Designing a minibinder against 2-C-methyl-D-erythritol 2,4-cyclodiphosphate synthase

The target is 2-C-methyl-D-erythritol 2,4-cyclodiphosphate synthase, possibly one domain of it.

Target sequence: MSLRIGHGLDAHRLALGRPLMLGGVPIPSDQGLAGHSDGDAAAHALADACLGAAGLGTMGDHFPSGDERWRGVSGREFLELVAARLAAAGARVLSAQVVLVCAQPRLGPFFASMGETMSEALGAPHGTVVVGATSGDGLGAAGRGEGILASAVALLEIG

Starting binder: SPLAEFKANGPKDPIIGFIILQYANIFKQQGVSADEFMRLIREAFGDQLSEKELRAVRKYYENI

All the structures here, and all the changes in binding, come from a structure prediction model and how it rates the interface; nothing was measured in the lab.

1. The first variant is V57T, on helix 4 of the binder, and the baseline, meaning the best design so far, is the starting design. With V57T in place, the target is predicted to be engaged about as well as by the baseline. Neither valine nor threonine has a steady contact with the target. The edit swaps a greasy side chain for a polar one of similar size, and far from the interface that probably matters little. The baseline stays as it is.

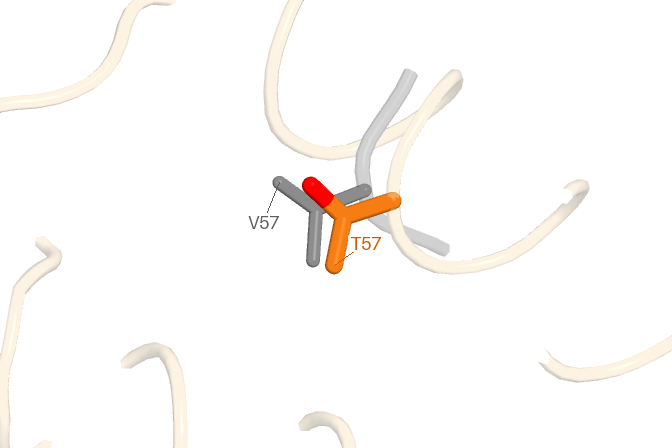
Close-up of V57T, with the old side chain in gray and the new one in orange; no target residue, which would be blue, is close enough to be drawn. Throughout, dashed lines are the polar contacts of just the one model drawn; the text goes by what most predictions agree on, which may be fewer bonds.

2. Next is N9G, near the end of the binder's helix 1. If I had to sum up N9G in a word, it'd be better, as far as the prediction goes. Residue 9 itself doesn't reach the target before or after. What changes is elsewhere: the binder's I26 now rests against the target's Q97, and the binder's V32 against L3. Glycine makes a backbone more flexible, which might help the helices settle, but the contacts don't show that. N9G is carried forward into the baseline.

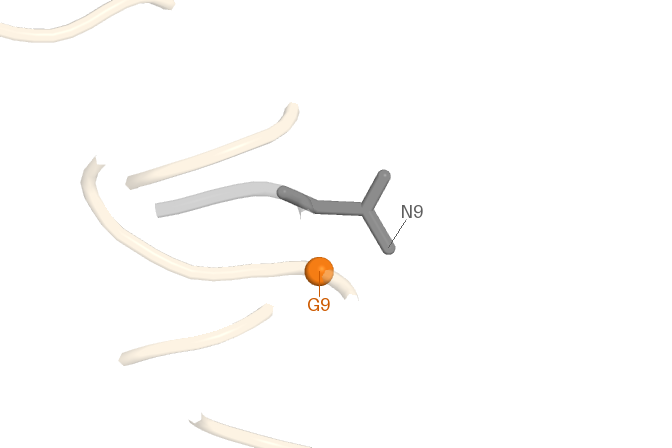
Close-up of N9G; no target residue is close enough to be drawn.

3. Now P14F, at the start of helix 2, the helix that supplies much of the interface. Carrying P14F, the binder is probably a far weaker binder than the baseline, by the model's reckoning. Proline 14 has no steady contact with the target. With phenylalanine there, the model no longer settles on a placement it trusts, so there are no new contacts to read. My inference is that the much bulkier ring doesn't fit where the small proline sat. The edit is dropped.

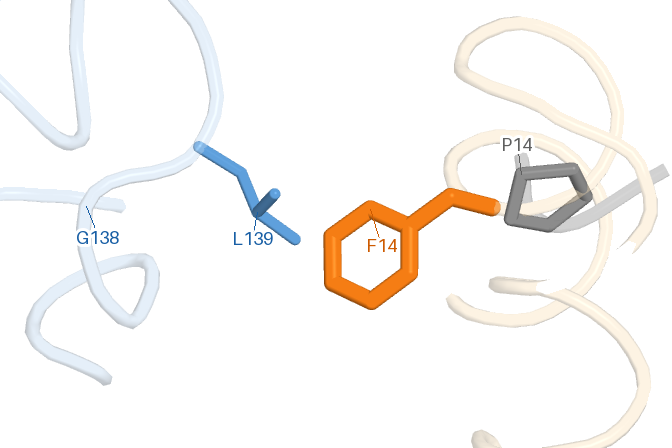
Close-up of P14F, with the target's G138 and L139 drawn.

4. Here two edits come together, I15T/L40F: one on helix 2, the other on helix 3. Computed I15T/L40F vs. the baseline; outcome strongly negative for binding. In the baseline, I15 only grazes the target's L9 and L139, while L40 sits firmly against L3 and I5. In the variant, the model gives no placement it stands behind. One edit makes a greasy residue polar and the other puts a ring in place of a leucine. Either could be the trouble, and this variant can't say which. The baseline is unchanged.

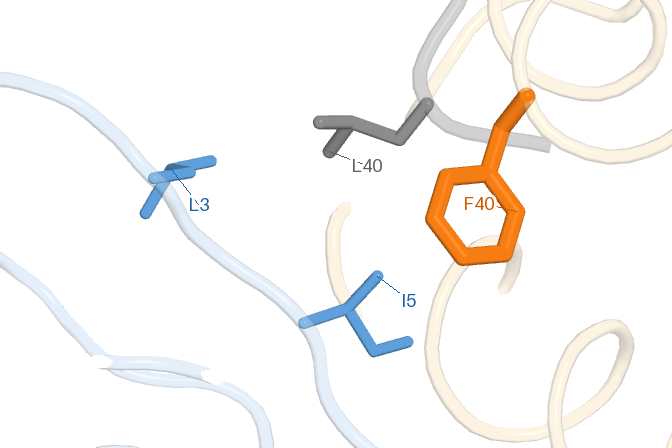
Close-up of L40F, with the target's L3 and I5 drawn.

5. A44E is on helix 3, where a small alanine lies close to the target's I5. Of the two, the baseline and the A44E variant, the better predicted binder of the target is neither. The glutamate lightly brushes I5 and H7, and the neighboring F45 of the binder picks up a contact with H7. So there is more touching, but no predicted gain. A plausible reason is that a charged side chain has little to offer a greasy isoleucine. We keep the alanine.

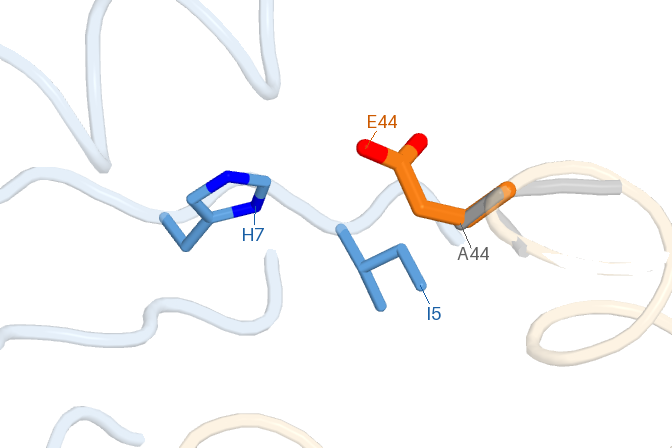
Close-up of A44E, with the target's I5 and H7 drawn.

6. Another pair, Y23L/F27T, both on helix 2 and both replacing an aromatic ring with something smaller. With Y23L/F27T in place, the target is predicted to be engaged far better than by the baseline. Y23 lies on I5, G6 and V153 and hydrogen-bonds to the backbone of G6 and H7. L23 gives up those hydrogen bonds and keeps I5 and V153. F27 sits against I5 and L155, where T27 only skims them. The binder's F45 gains H7, and its Q30 loses a hydrogen bond to the backbone of L94. So the design improves while losing contacts, perhaps because smaller side chains let the helix fit better. The edits came together, so neither gets the credit alone. Both go into the baseline.

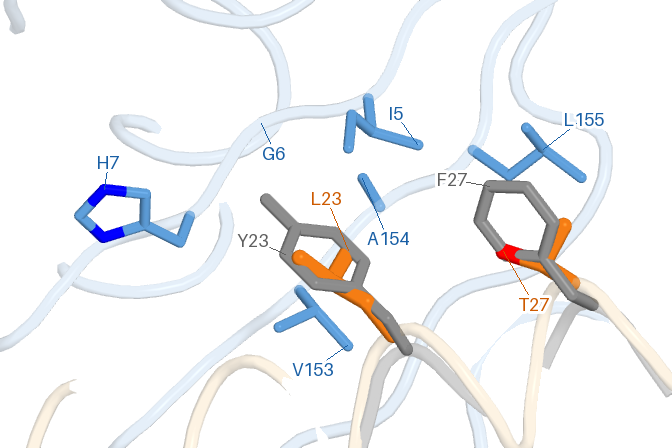
Close-up of Y23L and F27T, with the target's I5, G6, H7, V153, A154 and L155 drawn.

7. Q30A is further along helix 2. If I had to sum up Q30A in a word, it'd be neutral, again as a prediction. The glutamine rests on the target's S95 and L155, and the alanine keeps only a light touch on L155. The binder's F18 also lets go of T134. That is a visible loss of contact with no predicted price, so the glutamine's packing probably contributes little here. The baseline keeps Q30.

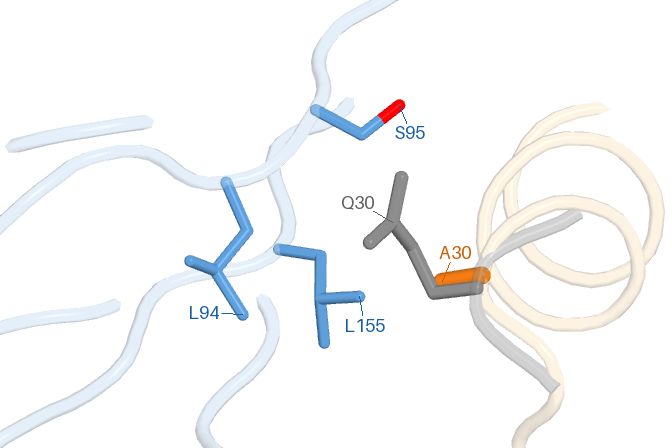
Close-up of Q30A, with the target's L94, S95 and L155 drawn.

8. Q22E sits mid-helix 2, facing two of the target's strands. Carrying Q22E, the binder is probably a weaker binder than the baseline, on the computed evidence. Q22 hydrogen-bonds to Q97 and S151, and to the backbone of S151, while lying against V99, S151 and V153. E22 keeps the hydrogen bond to Q97 and the contact with V153, and loses the rest. F18 also leaves T134 and I26 leaves L155. The lost hydrogen bonds are the likeliest reason. F18 lost T134 in the Q30A variant too, at no predicted cost. Q22 stays.

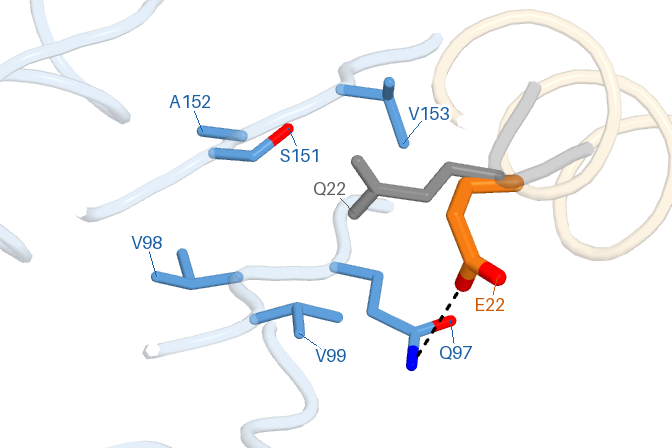
Close-up of Q22E, with the target's Q97, V98, V99, S151, A152 and V153 drawn.

9. The same position comes back in Q22D/I41V, with the second edit on helix 3. Computed Q22D/I41V vs. the baseline; outcome strongly negative for binding. Aspartate is shorter than glutamate, and D22 makes none of the glutamine's hydrogen bonds, keeping only V153. At 41, isoleucine and valine both just skim I5. F18 and I26 lose the same contacts as with Q22E. The larger change in contacts is at 22, so I suspect the missing hydrogen bonds, but I41V was never tried alone. The baseline doesn't move.

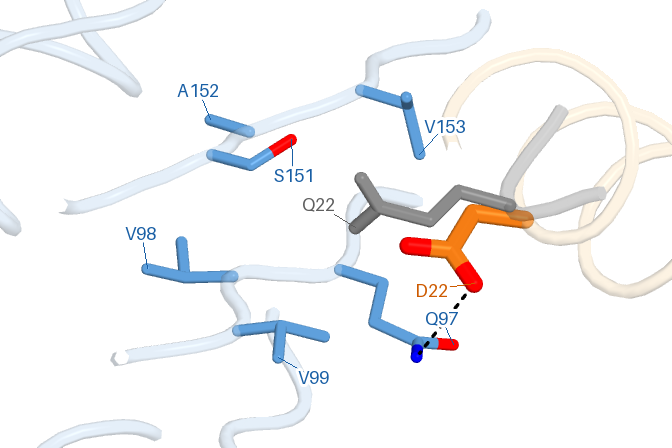
Close-up of Q22D, with the target's Q97, V98, V99, S151, A152 and V153 drawn.

10. I19V is a gentle edit on helix 2, one greasy branched side chain for a slightly smaller one. Of the two, the baseline and the I19V variant, the better predicted binder of the target is neither. Isoleucine 19 lies against the target's H7, and so does valine. With the contact and the greasy character both kept, it makes sense that little changes. The baseline keeps its isoleucine.

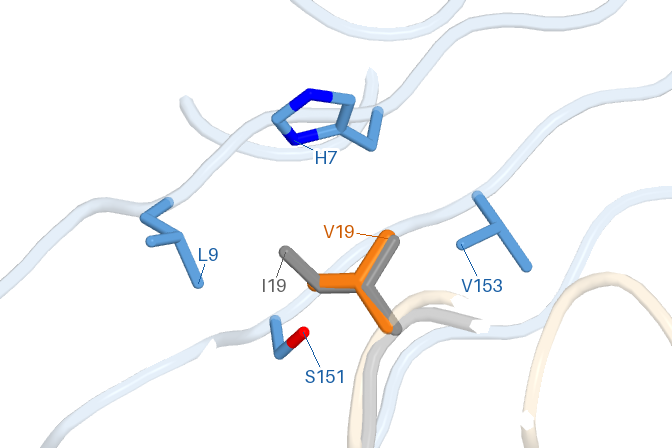
Close-up of I19V, with the target's H7, L9, S151 and V153 drawn.

11. I19T/I26L stays on helix 2. With I19T/I26L in place, the target is predicted to be engaged worse than by the baseline. The contacts don't explain it: T19 still meets H7, and L26 still covers S95, A96, V153, A154 and L155, exactly as isoleucine does. Threonine is about the size of valine but polar, so polarity at 19 could be the cost. The changed shape at 26 could be, too. The pair leaves that open, and neither edit is kept.

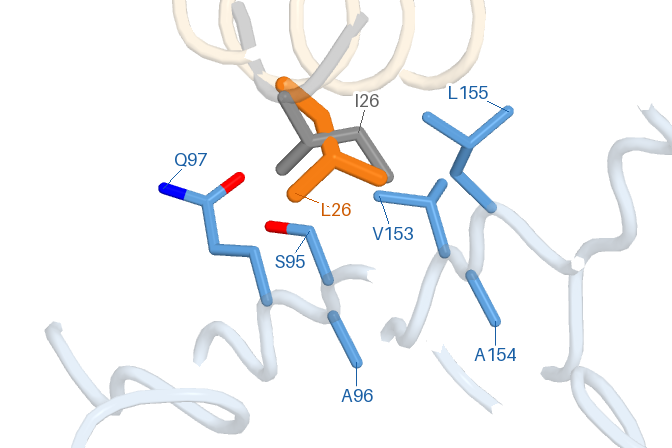
Close-up of I26L, with the target's S95, A96, Q97, V153, A154 and L155 drawn.

12. L40Y returns to helix 3, this time alone. If I had to sum up L40Y in a word, it'd be worse, and by a large predicted margin. Yet the tyrosine looks busy: it lies on I5, G6 and H7 and hydrogen-bonds to H7, side chain and backbone. What goes missing is L40's contact with L3, along with I26's hold on S95 and A96 and Q30's on S95. The bulkier, more polar side chain probably costs more fit than its hydrogen bonds repay. Leucine 40 stays in the baseline.

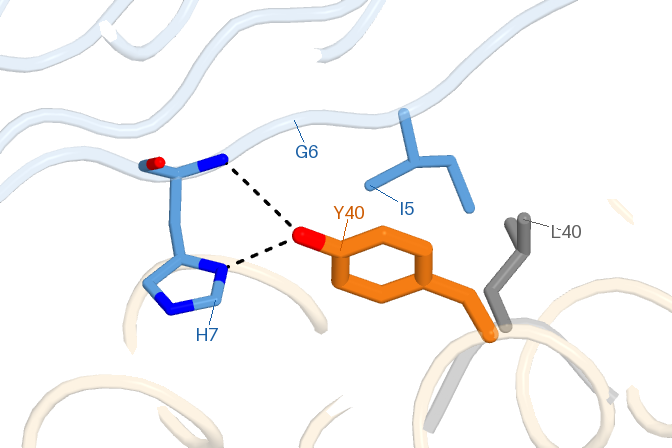
Close-up of L40Y, the old binder laid onto the new pose, with the target's I5, G6 and H7 drawn.

13. A44V revisits the spot on helix 3 where glutamate was tried. Carrying A44V, the binder is probably a stronger binder than the baseline, if the prediction holds. Alanine only grazes I5, while valine makes a proper contact with it. F18 loses T134 once more. The simple reading is that a somewhat larger greasy side chain suits a greasy neighbor, where the charged glutamate brought nothing. A44V joins the baseline.

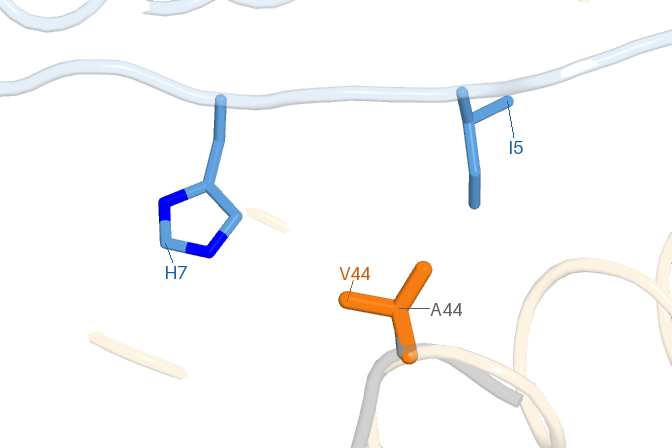
Close-up of A44V, with the target's I5 and H7 drawn.

14. E36K, early in helix 3, reverses a charge. Computed E36K vs. the baseline; outcome strongly negative for binding. Both side chains merely skim the target's L3, so the direct contact says almost nothing. Nearby, though, L40 comes away from the target's R4, and I26 from Q97. A positive charge added on the side of the binder that meets R4 may be unwelcome, though that is an inference from charge alone. The glutamate stays.

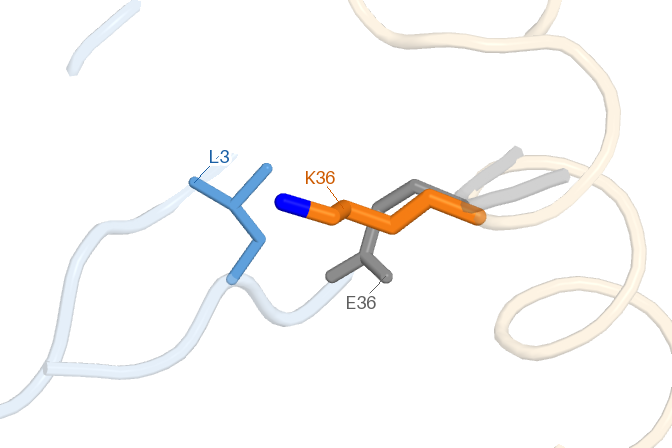
Close-up of E36K, with the target's L3 drawn.

15. I15V is at the start of helix 2, at a position seen earlier only as part of a pair. Of the two, the baseline and the I15V variant, the better predicted binder of the target is neither. Isoleucine and valine both brush L9, and no more. A small trim to a greasy side chain at the edge of the interface is probably easy to absorb. This doesn't clear the earlier I15T, since threonine is polar. The baseline is as before.

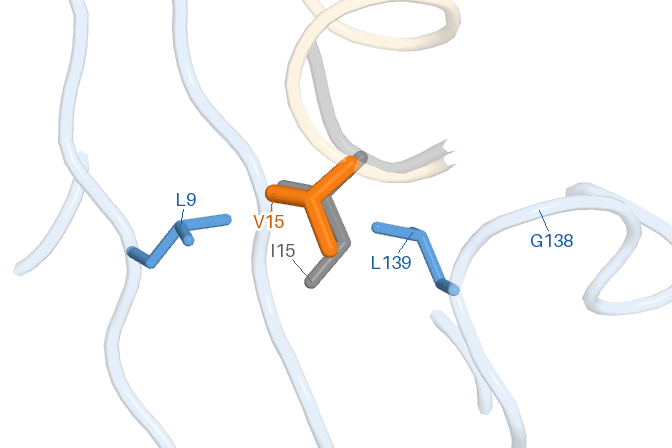
Close-up of I15V, with the target's L9, G138 and L139 drawn.

16. T27D changes the threonine that arrived on helix 2 with Y23L. With T27D in place, the target is predicted to be engaged far worse than by the baseline. T27 rests against the target's L155. With aspartate there, the model finds no placement it has confidence in. A negative charge next to a greasy leucine is a poor match, and that is the likely reason. Threonine 27 remains.

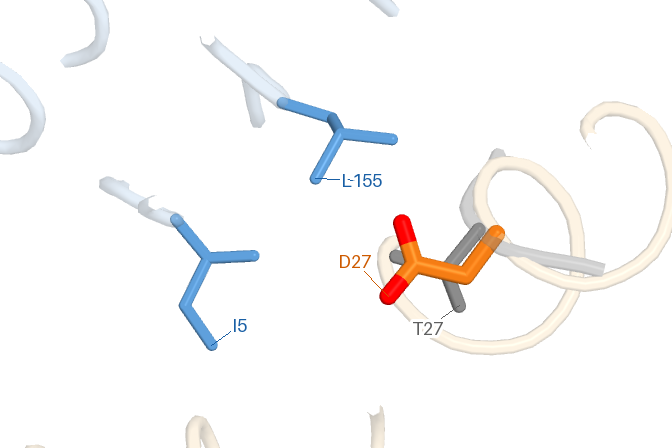
Close-up of T27D, the variant laid onto the earlier design's pose, with the target's I5 and L155 drawn.

17. Q22H/E36M combines two positions we know, on helices 2 and 3. If I had to sum up Q22H/E36M in a word, it'd be worse, and the predicted drop is large. H22 touches V99 and V153 but makes none of the glutamine's hydrogen bonds to Q97 and S151. M36 skims L3, as the glutamate did. I26 loses Q97 and L155, and L40 loses R4. The lost hydrogen bonds and the lost negative charge could each be to blame, and the pair doesn't separate them. Both edits are dropped.

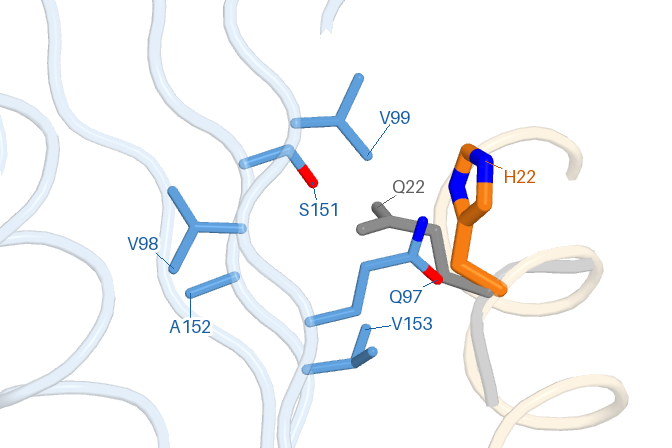
Close-up of Q22H, with the target's Q97, V98, V99, S151, A152 and V153 drawn.

18. L23K/F45L puts a charge on helix 2 and removes a ring from helix 3. Carrying L23K/F45L, the binder is probably a far weaker binder than the baseline, as modelled. K23 swaps I5 and V153 for H7, with a hydrogen bond to its backbone, and forms a salt bridge with the target's D48. L45 leaves H7 for L9. The whole binder sits differently, so these contacts belong to another pose. The new polar contacts probably don't make up for the greasy ones lost, but which edit moves the binder is unclear. The baseline holds.

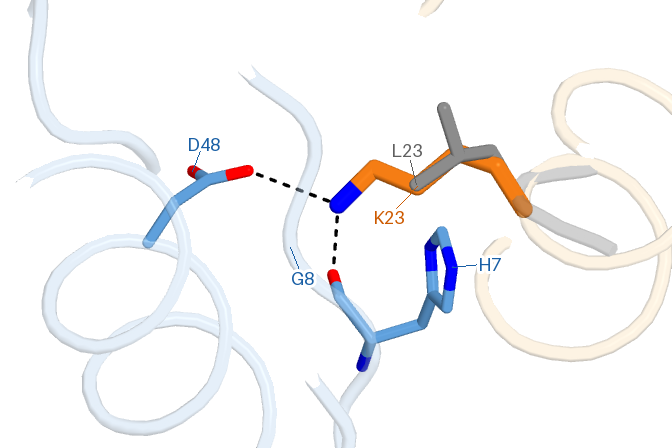
Close-up of L23K, the old binder laid onto the new pose, with the target's H7, G8 and D48 drawn.

19. Last comes E43M, on helix 3. Computed E43M vs. the baseline; outcome strongly negative for binding. Glutamate and methionine both touch the target's R4 only lightly, and I26 loses Q97. Methionine can't offer R4 a negative charge, which is a reasonable guess at the cause, though so light a contact hardly accounts for so large a drop. E43 stays.

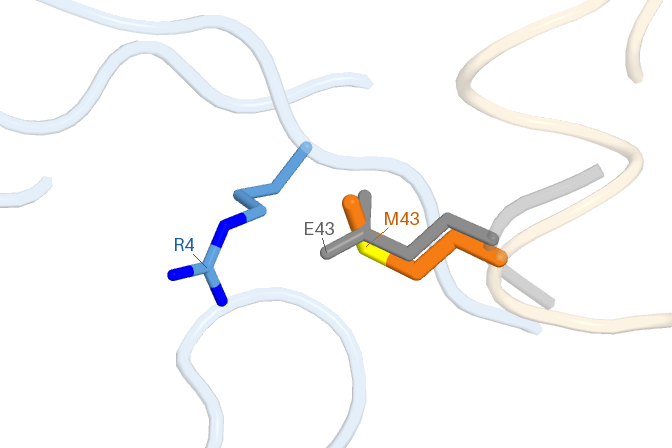
Close-up of E43M, with the target's R4 drawn.

So the best design overall is the one carrying N9G/Y23L/F27T/A44V, and it is predicted to bind far better than the start. The model is confident of its interface.

Final binder: SPLAEFKAGGPKDPIIGFIILQLANITKQQGVSADEFMRLIREVFGDQLSEKELRAVRKYYENI

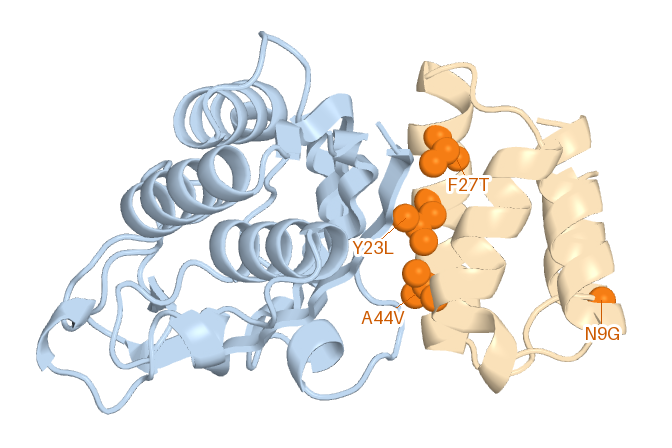
The whole final complex, with the target in pale blue, the binder in pale orange and the side chains that differ from the start as orange spheres.

What does this target want from a binder? The predictions favor a mostly greasy helix 2 laid across its strands, with helix 3 alongside. On helix 2, position 19 wants a greasy branched side chain against H7; isoleucine and valine do equally well, and threonine is doubtful. Position 22 wants glutamine, for its hydrogen bonds to Q97 and S151, and every replacement tried there comes out worse, though only glutamate was tested alone. Leucine at 23 and threonine at 27 do well together in place of two aromatic rings. Aspartate at 27 is one to avoid. Isoleucine 26 covers the most ground, from S95 to L155, while position 30 seems forgiving.

On helix 3, position 40 wants leucine against L3, R4 and I5, and tyrosine is a poor trade despite its hydrogen bonds. Position 44 wants a modest greasy side chain such as valine, facing I5. Glutamates at 36 and 43 look worth keeping near R4, even though their contacts are slight. F45 meets H7, but its one replacement came alongside L23K, so its own worth is unsettled. F18, V32 and R39 also touch the target and were never varied.

The broader lesson is that counting contacts isn't enough. The predictions favor side chains that fit this greasy surface, hydrogen bonds kept where glutamine 22 makes them, and no new charge or bulky ring pushed into the middle.